Scientist: The target is a PemK/MazF family toxin, from a type II toxin-antitoxin system of Planctomycetota.
Target sequence: MPSTTTCKTGDVVLVRFPFTDLTTHKRRPVLVVSPNEFSARHGDIVIVPLTSRAQGREFQLDKWREAGLINPTWLKALIATVAESLVEKRLGSLHPKDEGKVASVLGTLIEAKFIG
Starting antibody Fv, heavy-chain then light-chain, each numbered sequentially from its first residue: VH: QVQLTESGPGLVAPSQSLSITCTVSGFSLTSYDVHWVRQPPGKGLEWLVVIELNGEKYYNSALKSRLSISKDNSKSQVFLKMNSLQTDDTAMYYCARTSKEDYWGQGTTLTVSS VL: DIELTQSPATLSVTPGDSVSLSCRASQSVGYGLHWYQQKSHESPRLLIKYINDLQSGIPSRFSGSGSGTDFTLSINSVETEDFGMYFCQQEKDNIYTFGGGTKLEIK

Structure prediction before any mutation:
């Protein structure tokens, strides 16, 4: 029986994900930002990749350890849709203290006039 | 059903080359990585190489100069070659798919002997 | 390369005992630490993936824990079917390494 992992908004999960540099299909931590209803309807999740490579301070998670991550971690300013079947492990959940940073990062990626 | 089956020469003389084929069914080689792992008699497991769904290859560093791997996606076959065989290359050779779900072949024995 | 050291090399127990098998890495590994079981004359079988994810069909008496360089496979109330070899495996940067194994045998 294949194992399935059900993702929820705010989950931090390990996925097999090609990065923007197109060189890797490594397992990488990502943040699920899609509504639960989206994954239920589509079998996909919308994610923001996470990295241990330092970015600007405004991208750094303050509570990365509490979210199940093993290194200081930054949000990447990138958004993607991936199949939920590519999730290999649930690491934890985004800490509420970091929600404002995620909102700010998403706001830099999507023009305000396209948000209803 | 997912199945992997190894086939190889059985007995090979020292200094010769090994060629082993892993034939898979129940999944596409364009969707999963395939690994080779060996086990000398009475000893532990040694990872050799992986060929990934997209064709990328990663090798055990100690054996890299002697190993090559390739695949034919349309024939569902993965090919392992090892050069310059010595008696300590005698082992059971397994191919495996170890992504989310774990599937191993039953293995094929290679004996390197004069 | 990362080396994995498993201890003890052999563990003799009576069915019903609870046991812990150790795997130490030569350097910190991320999430990529897995556990395999191999019974005599069989192919290896994945028990636990990513430190503590119990695989489908594996009894709940098996569990994994650890972080950094120290990892443990625990078997609560060993059953006769559990005797055999246990290997840890690490995965980092698409390179894989097995530990030397622990033999679990009946006392």
């Amino acid at each position: 029986m294949p194992s399935t992992t059900t993702c929820k908004t705010g989950d931090v999960v390990l996925v097999r994900f090609p990065f923007t540099d197109l060189t890797t299909h490594k397992r990488r931590p990502v943040l699920v930002v899609s509504p639960n209803e989206f994954s239920a309807r589509h079998g996909d999740i919308v994610i923001v990749p996470l990295t241990s490579r330092a970015q600007g301070r405004e991208f750094q998670l303050d509570k990365w350890r509490e979210a199940g991550l093993i290194n200081p971690t930054w949000l990447k300013a990138l958004i993607a849709t991936v199949a939920e079947s590519l999730v290999e492990k649930r690491l934890g959940s985004l800490h509420p203290k970091d929600e404002g940073k995620v909102a700010s990062v998403l706001g830099t990626l999507i023009e305000a006039k396209f948000i209803g | 059903q997912v199945q992997l089956t190894e086939s190889g020469p059985g007995l090979v003389a020292p200094s010769q080359s090994l060629s082993i084929t892993c034939t898979v069914s129940g999944f596409s080689l364009t969707s999963y990585d395939v690994h080779w792992v060996r086990q000398p008699p009475g000893k532990g497991l040694e990872w050799l190489v992986v060929i990934e769904l997209n064709g990328e290859k990663y090798y055990n560093s100690a054996l890299k100069s002697r190993l090559s791997i390739s695949k034919d996606n349309s024939k569902s076959q993965v090919f392992l070659k090892m050069n310059s065989l010595q008696t300590d290359d005698t082992a059971m050779y397994y191919c495996a798919r170890t992504s989310k779900e774990d599937y191993w072949g039953q293995g094929t024995t290679l004996t390197v002997s004069s | 390369d990362i080396e994995l050291t498993q201890s003890p090399a052999t563990l003799s127990v009576t069915p019903g005992d609870s046991v812990s098998l150790s795997c130490r890495a030569s350097q910190s590994v991320g999430y990529g630490l897995h556990w395999y079981q191999q019974k005599s004359h069989e192919s290896p079988r994945l028990l636990i993936k990513y430190i503590n994810d119990l695989q489908s069909g594996i009894p709940s008496r098996f569990s994994g824990s650890g972080s950094g360089t120290d990892f443990t496979l625990s078997i609560n109330s060993v059953e006769t079917e559990d005797f055999g070899m246990y290997f840890c495996q690490q995965e980092k940067d698409n390179i894989y390494t097995f530990g030397g194994g622990t033999k679990l045998e009946i006392k």
Structures and outcomes here are all computed: a structure prediction model's interface score, not a laboratory assay, decides whether an edit counts as better or worse.

Scientist: The first mutant combines heavy-chain E52Q with light-chain Y50Q and D93W. Glu52 forms a salt bridge with the target's Arg16, and Asp93 forms one with its Lys26. Tyr50 lies against target Leu14, Glu88 and Lys89, with hydrogen bonds to Arg27, Glu88 and Lys89. What happens?

Colleague: Predicted affinity is far lower, so the start remains the running best. The model settles on no reliable placement, leaving no new contacts to read. A likely reason is charge: neither Gln52 nor Trp93 can replace an acid facing a basic target residue.

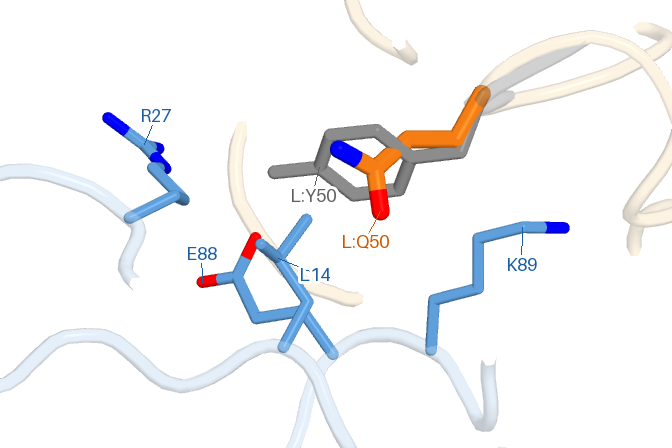
Light-chain Y50Q laid onto the earlier design's pose, with target Leu14, Arg27, Glu88 and Lys89; old side chain gray, new one orange, target blue. Throughout, dashed lines are the polar contacts of just the one model drawn; the text goes by what most predictions agree on, which may be fewer bonds.

Scientist: Next, heavy-chain E101D with light-chain Y31S and D93N. Glu101 has no lasting target contact. Tyr31 rests on target Leu14, Ile70 and Leu91, and its side chain hydrogen-bonds to the backbone of Gly68 and Ile70. Asp93 still pairs with Lys26.

Colleague: This mutant is less likely to bind, by the model, and the start stands. Again no trustworthy pose emerges. Ser31 is probably too small to cover the greasy patch Tyr31 covers, though the three edits can't be separated.

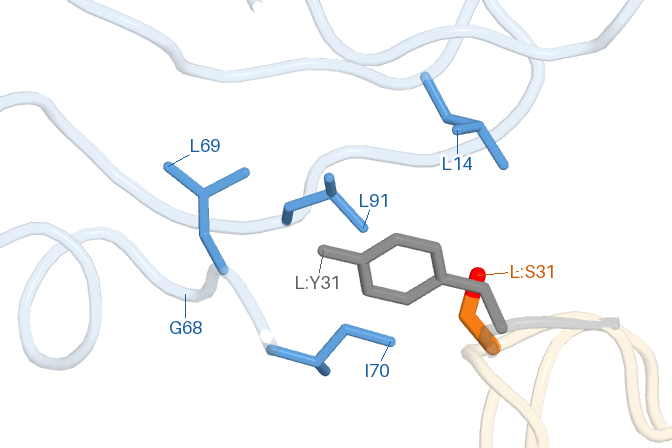
Light-chain Y31S laid onto the earlier design's pose, with target Leu14, Gly68, Leu69, Ile70 and Leu91.

Scientist: What about Y31R in the light-chain, alongside light-chain Y96L and heavy-chain E56V? Before the edits, Glu56 only grazes target His25 and Tyr96 only grazes Arg27.

Colleague: A large drop in predicted affinity; nothing is carried forward. The binding pose is too uncertain to list contacts. Arg31 would place a positive charge among Leu14, Ile70 and Leu91, which plausibly suits them poorly.

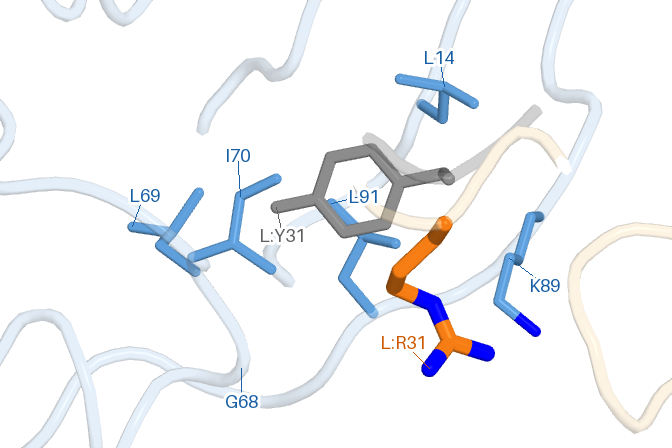
Light-chain Y31R laid onto the earlier design's pose, with target Leu14, Gly68, Leu69, Ile70, Lys89 and Leu91.

Scientist: Now a single edit, heavy-chain E101R. It reverses the charge at a residue with no steady target contact.

Colleague: Predicted affinity is essentially unchanged, and the start is kept. Arg101 finds no steady contact either, which probably explains why even a reversed charge matters little here.

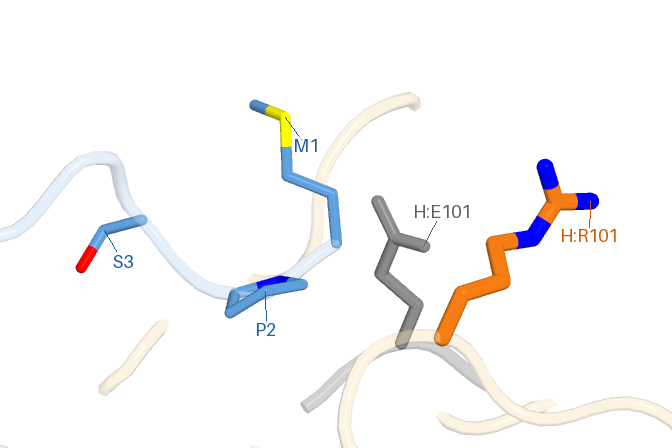
Heavy-chain E101R, with target Met1, Pro2 and Ser3.

Scientist: Then heavy-chain S99N with light-chain Y31V and N52Y. Ser99 makes no steady contact, Asn52 hydrogen-bonds to target Lys89, and Tyr31 has the role already described.

Colleague: The model rates this mutant much less likely to bind, so the start remains. It offers no dependable pose. Val31 is greasy but small and lacks an aromatic ring, so it may cover too little of the patch; N52Y could contribute as well.

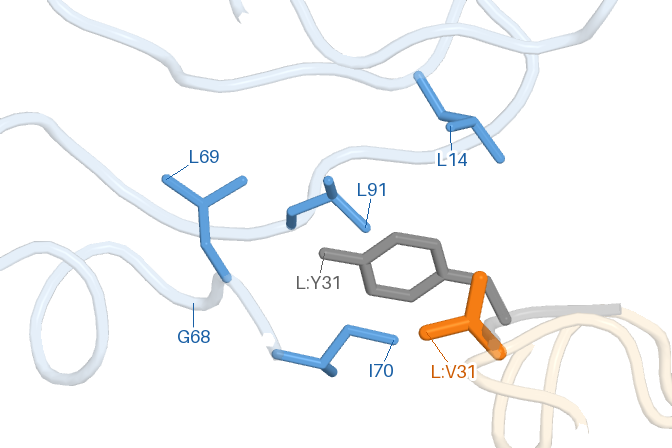
Light-chain Y31V laid onto the earlier design's pose, with target Leu14, Gly68, Leu69, Ile70 and Leu91.

Scientist: Three light-chain edits follow: Y50F, E91D and N94W. Tyr50 has the contacts given earlier, Glu91 forms a salt bridge with target Arg27, and Asn94 just grazes Arg27.

Colleague: Predicted affinity is higher, and all three edits carry forward in a new running best. Phe50 lies against Leu14, Arg27, Glu88 and Lys89, without Tyr50's hydrogen bonds. Asp91 pairs with both Lys26 and Arg27, and its backbone hydrogen-bonds to Arg27. Trp94 covers Lys26. Heavy-chain Lys100 loses its hydrogen bond to the Ser85 backbone, and Tyr31 loses the one to Ile70. The gain may come from stronger contact with the basic pair Lys26 and Arg27, but no single edit can claim it.

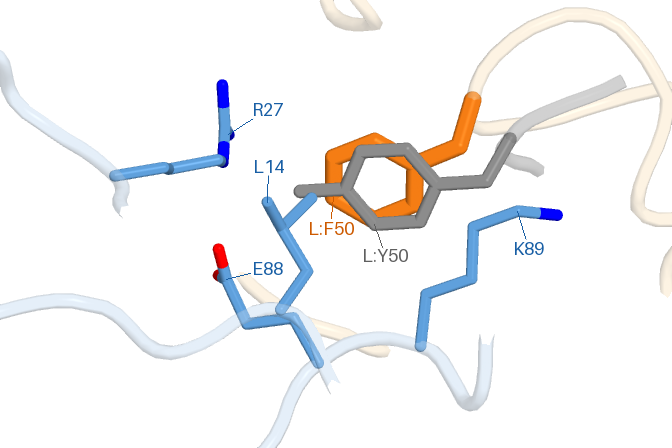
Light-chain Y50F, with target Leu14, Arg27, Glu88 and Lys89.

Scientist: On that background, heavy-chain D33N comes with light-chain F50I and Y96G. Asp33 forms a salt bridge with target Arg16, Phe50 has the contacts just listed, and Tyr96 merely brushes Lys26.

Colleague: It is far less likely to bind, by the model, and the running best is unchanged. No firm pose is available. Asn33 cannot form a salt bridge with Arg16, a probable cost, while Ile50 also gives up an aromatic ring.

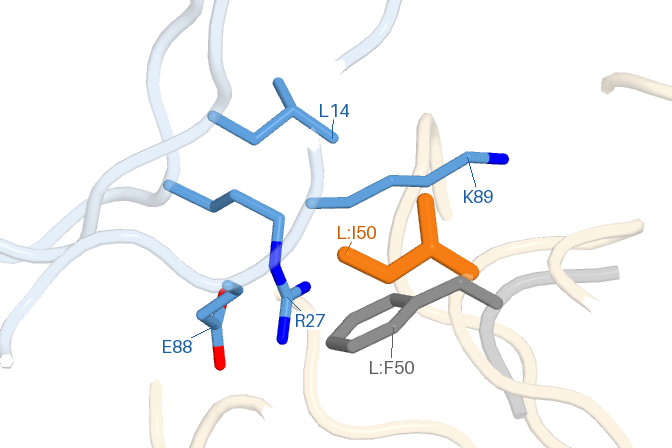
Light-chain F50I, with target Leu14, Arg27, Glu88 and Lys89.

Scientist: Suppose Asp33 keeps its charge: heavy-chain D33E, plus light-chain S56A and D93N. Ser56 has no steady contact, and Asp93 now only skims target Thr24, His25 and Lys26.

Colleague: Predicted affinity is lower, and the running best holds. Here the pose is readable. Glu33 keeps the Arg16 salt bridge and also lies against that residue, heavy-chain Ser99 gains a hydrogen bond to Arg16, and Trp94 reaches Phe17. Asn93 skims only Thr24 and Lys26. These contacts don't explain the drop, although losing a negative charge near Lys26 may contribute.

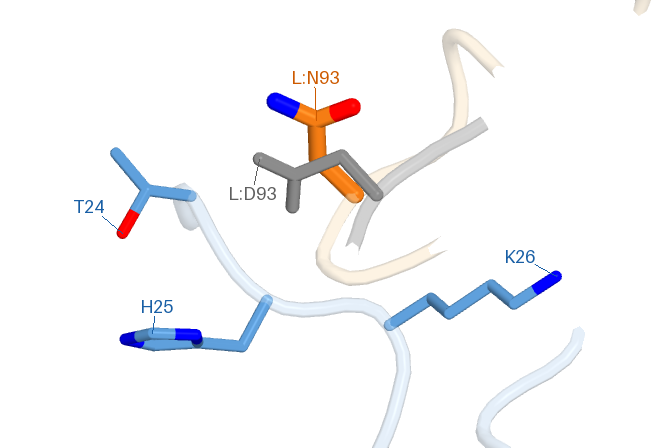
Light-chain D93N, with target Thr24, His25 and Lys26.

Scientist: Light-chain F50Y restores the starting residue, joined by light-chain D93N and heavy-chain K100H. Lys100 now only grazes target Ser85.

Colleague: Predicted affinity falls sharply, and Phe50 stays in the running best. There is no reliable pose to interpret. Tyr50 was workable in the start, so it is an unlikely sole culprit; the contacts can't say more.

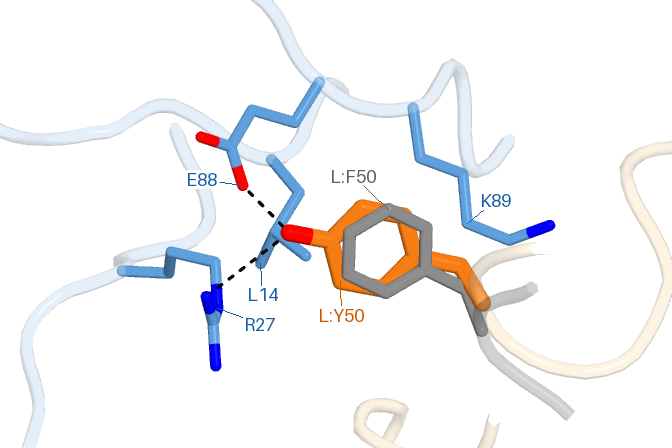
Light-chain F50Y, with target Leu14, Arg27, Glu88 and Lys89.

Scientist: Next are heavy-chain L53Q and K100G with light-chain D91E. Leu53 rests on target Phe19, Lys100 grazes Ser85, and Asp91 pairs with Lys26 and Arg27.

Colleague: This mutant is less likely to bind, by the model, and isn't adopted. Gln53 and Gly100 make no steady contact. Glu91 keeps its salt bridge and backbone hydrogen bond to Arg27 but loses Lys26. Losing contacts at all three positions probably adds up, with no way to apportion the blame.

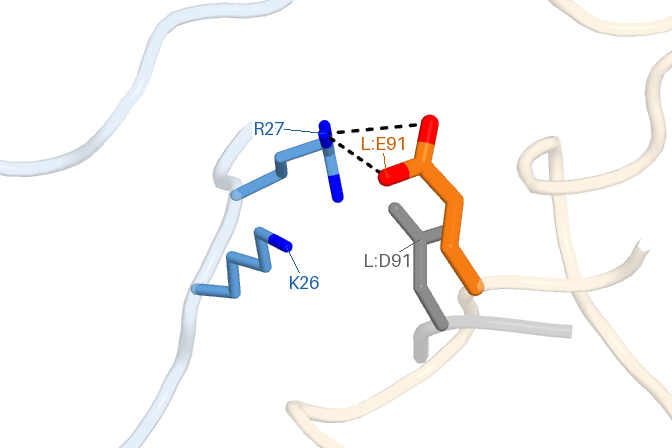
Light-chain D91E, with target Lys26 and Arg27.

Scientist: Light-chain Y31P is tried alone. Tyr31 still covers target Leu14, Ile70 and Leu91.

Colleague: Predicted affinity is far lower, and here the loss belongs to one edit. The model finds no convincing pose. Pro31 lacks the aromatic ring and is smaller, so it probably covers the patch poorly; its rigid backbone may also disturb the loop.

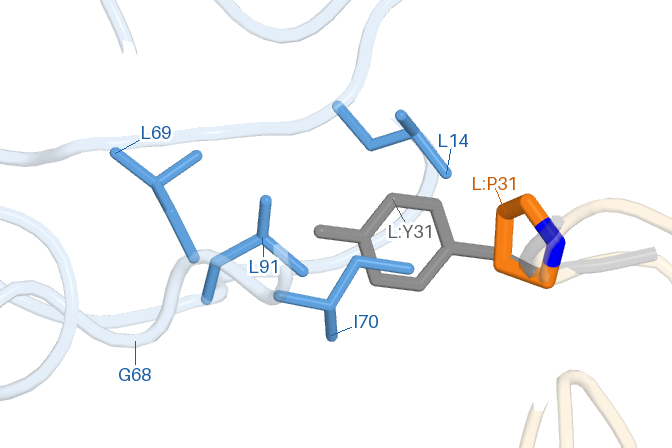
Light-chain Y31P laid onto the earlier design's pose, with target Leu14, Gly68, Leu69, Ile70 and Leu91.

Scientist: And light-chain G32L, D53N and D93N together? Gly32 brushes target Arg27, Asp53 lies against Lys89 in a salt bridge, and Asp93 is as before.

Colleague: The model makes binding much less likely, so the running best survives. The pose is unresolved. Two negative charges near lysines disappear at once, which probably hurts, though Leu32 could matter too.

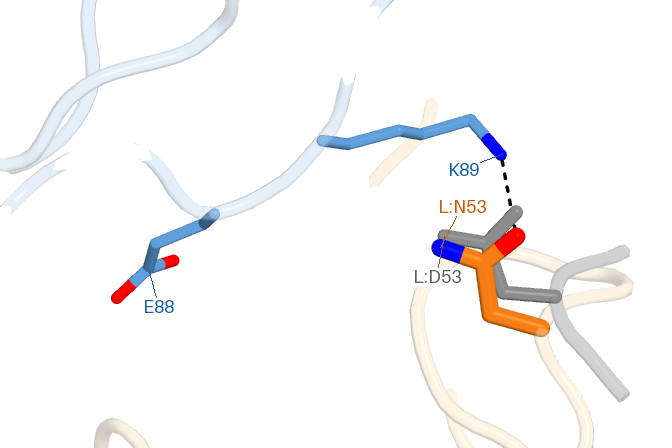
Light-chain D53N, with target Glu88 and Lys89.

Scientist: Another light-chain trio is N52Y, D91Q and D93L. Asn52 hydrogen-bonds to target Lys89, Asp91 pairs with Lys26 and Arg27, and Asp93 skims the neighbouring loop.

Colleague: Predicted affinity drops a long way, and none of the trio is kept. No contacts can be read with confidence. Gln91 and Leu93 both remove negative charge beside a basic stretch, a likely part of the loss.

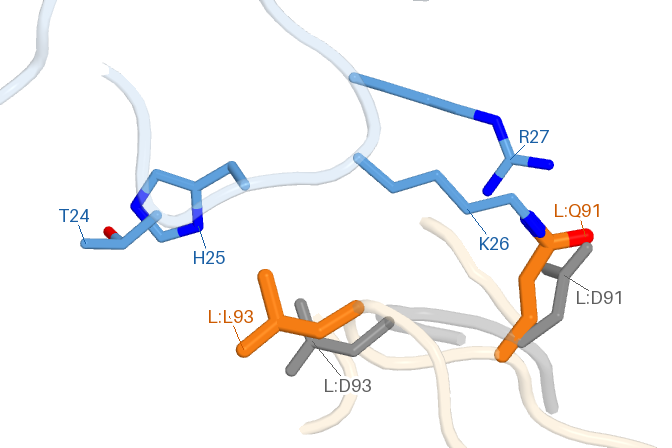
Light-chain D91Q and D93L laid onto the earlier design's pose, with target Thr24, His25, Lys26 and Arg27.

Scientist: Light-chain Y31W arrives with Q55F and Y96D. Tyr31 covers target Leu14, Ile70 and Leu91, Gln55 has no steady contact, and Tyr96 brushes Lys26.

Colleague: This one is more likely to bind, by the model, and all three edits join the running best. Trp31 reaches Leu14, Leu69, Ile70, Lys89 and Leu91. Neither Phe55 nor Asp96 has a steady contact. Lys100 regains its hydrogen bond to the Ser85 backbone, and Asp91's backbone adds one to Lys26. The larger aromatic ring at 31 is a plausible source of the gain, but the edits aren't isolated.

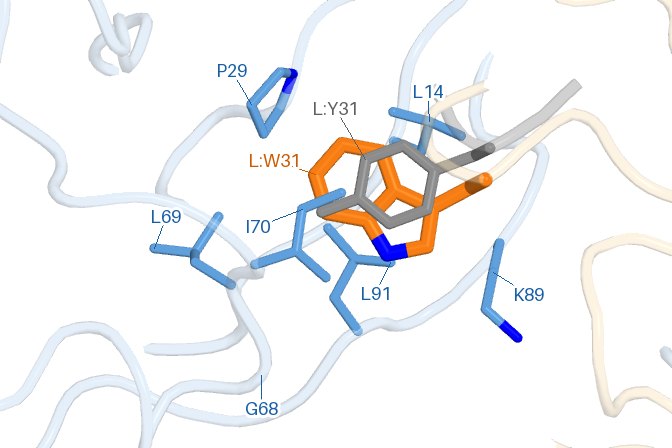
Light-chain Y31W, with target Leu14, Pro29, Gly68, Leu69, Ile70, Lys89 and Leu91.

Scientist: From there, light-chain G30R, F50Q and D53N. Gly30 grazes target Ile70, Asp53 pairs with Lys89, and Phe50 now adds a backbone hydrogen bond to Lys89.

Colleague: Much lower predicted affinity, so the running best keeps all three old residues. The pose can't be trusted. Gln50 swaps an aromatic ring for a polar chain, and Asn53 drops a charge opposite Lys89; either could be costly.

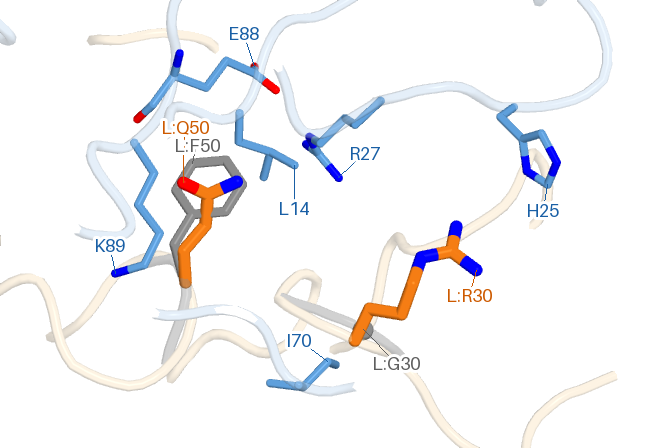
Light-chain F50Q and G30R laid onto the earlier design's pose, with target Leu14, His25, Arg27, Ile70, Glu88 and Lys89.

Scientist: What does light-chain G30E do alone, at that same glycine beside Ile70?

Colleague: Predicted affinity is higher, and G30E joins the running best. Glu30 now lies against Ile70. Glycine has no side chain, so the added reach is a reasonable explanation.

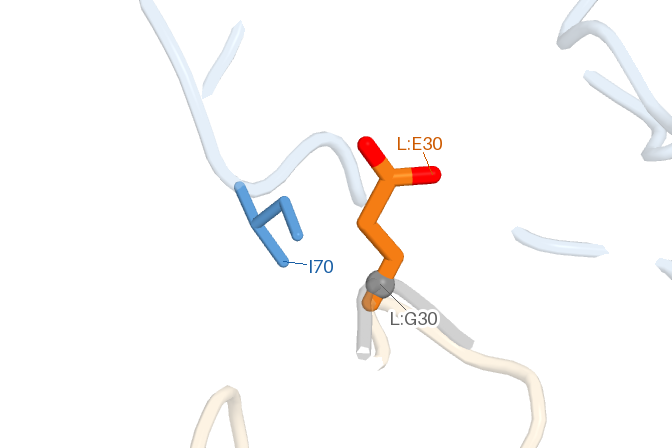
Light-chain G30E, with target Ile70.

Scientist: Then heavy-chain S99D with light-chain E30D and F50L. Ser99 grazes target Glu88, Glu30 covers Ile70, and Phe50 has its usual contacts.

Colleague: The mutant is less likely to bind, by the model, and is set aside. Asp30 still covers Ile70, but Asp99 has no steady contact and Leu50 loses Leu14. The pose shifts: heavy-chain Glu52 loses its Arg16 salt bridge, Asp91 trades Lys26 for Arg16, and Trp31 leaves Lys89 while Asp53 lies against it. Leu50's missing aromatic ring may contribute, but the edits can't be separated.

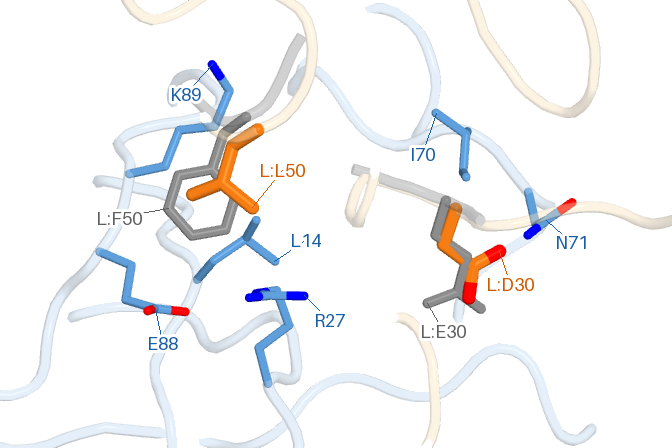
Light-chain F50L and E30D, with target Leu14, Arg27, Ile70, Asn71, Glu88 and Lys89.

Scientist: Which design finishes as the overall best?

Colleague: The G30E mutant, which carries light-chain G30E, Y31W, Y50F, Q55F, E91D, N94W and Y96D on an unchanged heavy-chain. Its predicted affinity is far higher than the start's.
Final design, heavy-chain then light-chain: VH: QVQLTESGPGLVAPSQSLSITCTVSGFSLTSYDVHWVRQPPGKGLEWLVVIELNGEKYYNSALKSRLSISKDNSKSQVFLKMNSLQTDDTAMYYCARTSKEDYWGQGTTLTVSS VL: DIELTQSPATLSVTPGDSVSLSCRASQSVEWGLHWYQQKSHESPRLLIKFINDLFSGIPSRFSGSGSGTDFTLSINSVETEDFGMYFCQQDKDWIDTFGGGTKLEIK

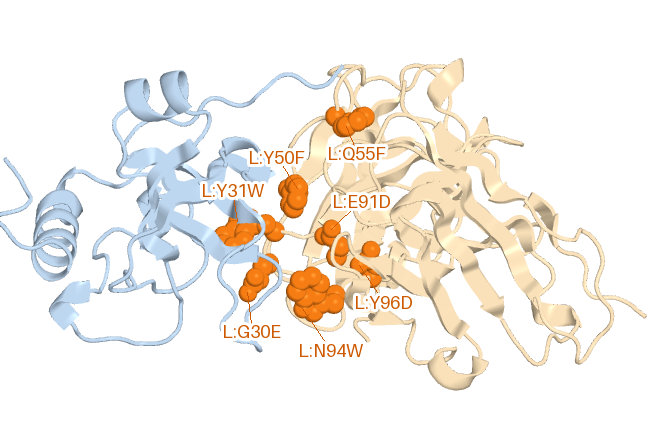
The whole final complex, target pale blue and binder pale orange, with side chains that differ from the start as orange spheres.

Scientist: So what does this target want from a binder?

Colleague: The predictions favor a broad aromatic at light-chain 31, over Leu14, Ile70 and Leu91. Trp and Tyr both appear in running bests, whereas Ser, Arg, Val and Pro all accompany losses, and only Pro was tested alone. Light-chain 50 also favors an aromatic, Phe or Tyr; Gln, Ile and Leu appear only in weaker combinations.

Around those rings, the target is rich in positive charge. The predictions favor acids at heavy-chain 33 and 52 for Arg16, at light-chain 53 for Lys89, and at light-chain 91 for Lys26 and Arg27, where Asp reaches both. Neutral replacements at these positions always come with losses, though never in isolation. Keeping Asp93 looks prudent on the same evidence. Asn52, which hydrogen-bonds to Lys89, is also best left alone, since both Tyr trials there fail in company. Trp94 over Lys26 belongs to a favorable set.

At light-chain 30, Glu helps by itself, while Arg and Asp appear only in losing sets. Heavy-chain 101 tolerates a charge reversal, so it offers little leverage. The main things to avoid are small or charged residues at 31, loss of the ring at 50, and neutralized acids facing the target's Arg and Lys residues.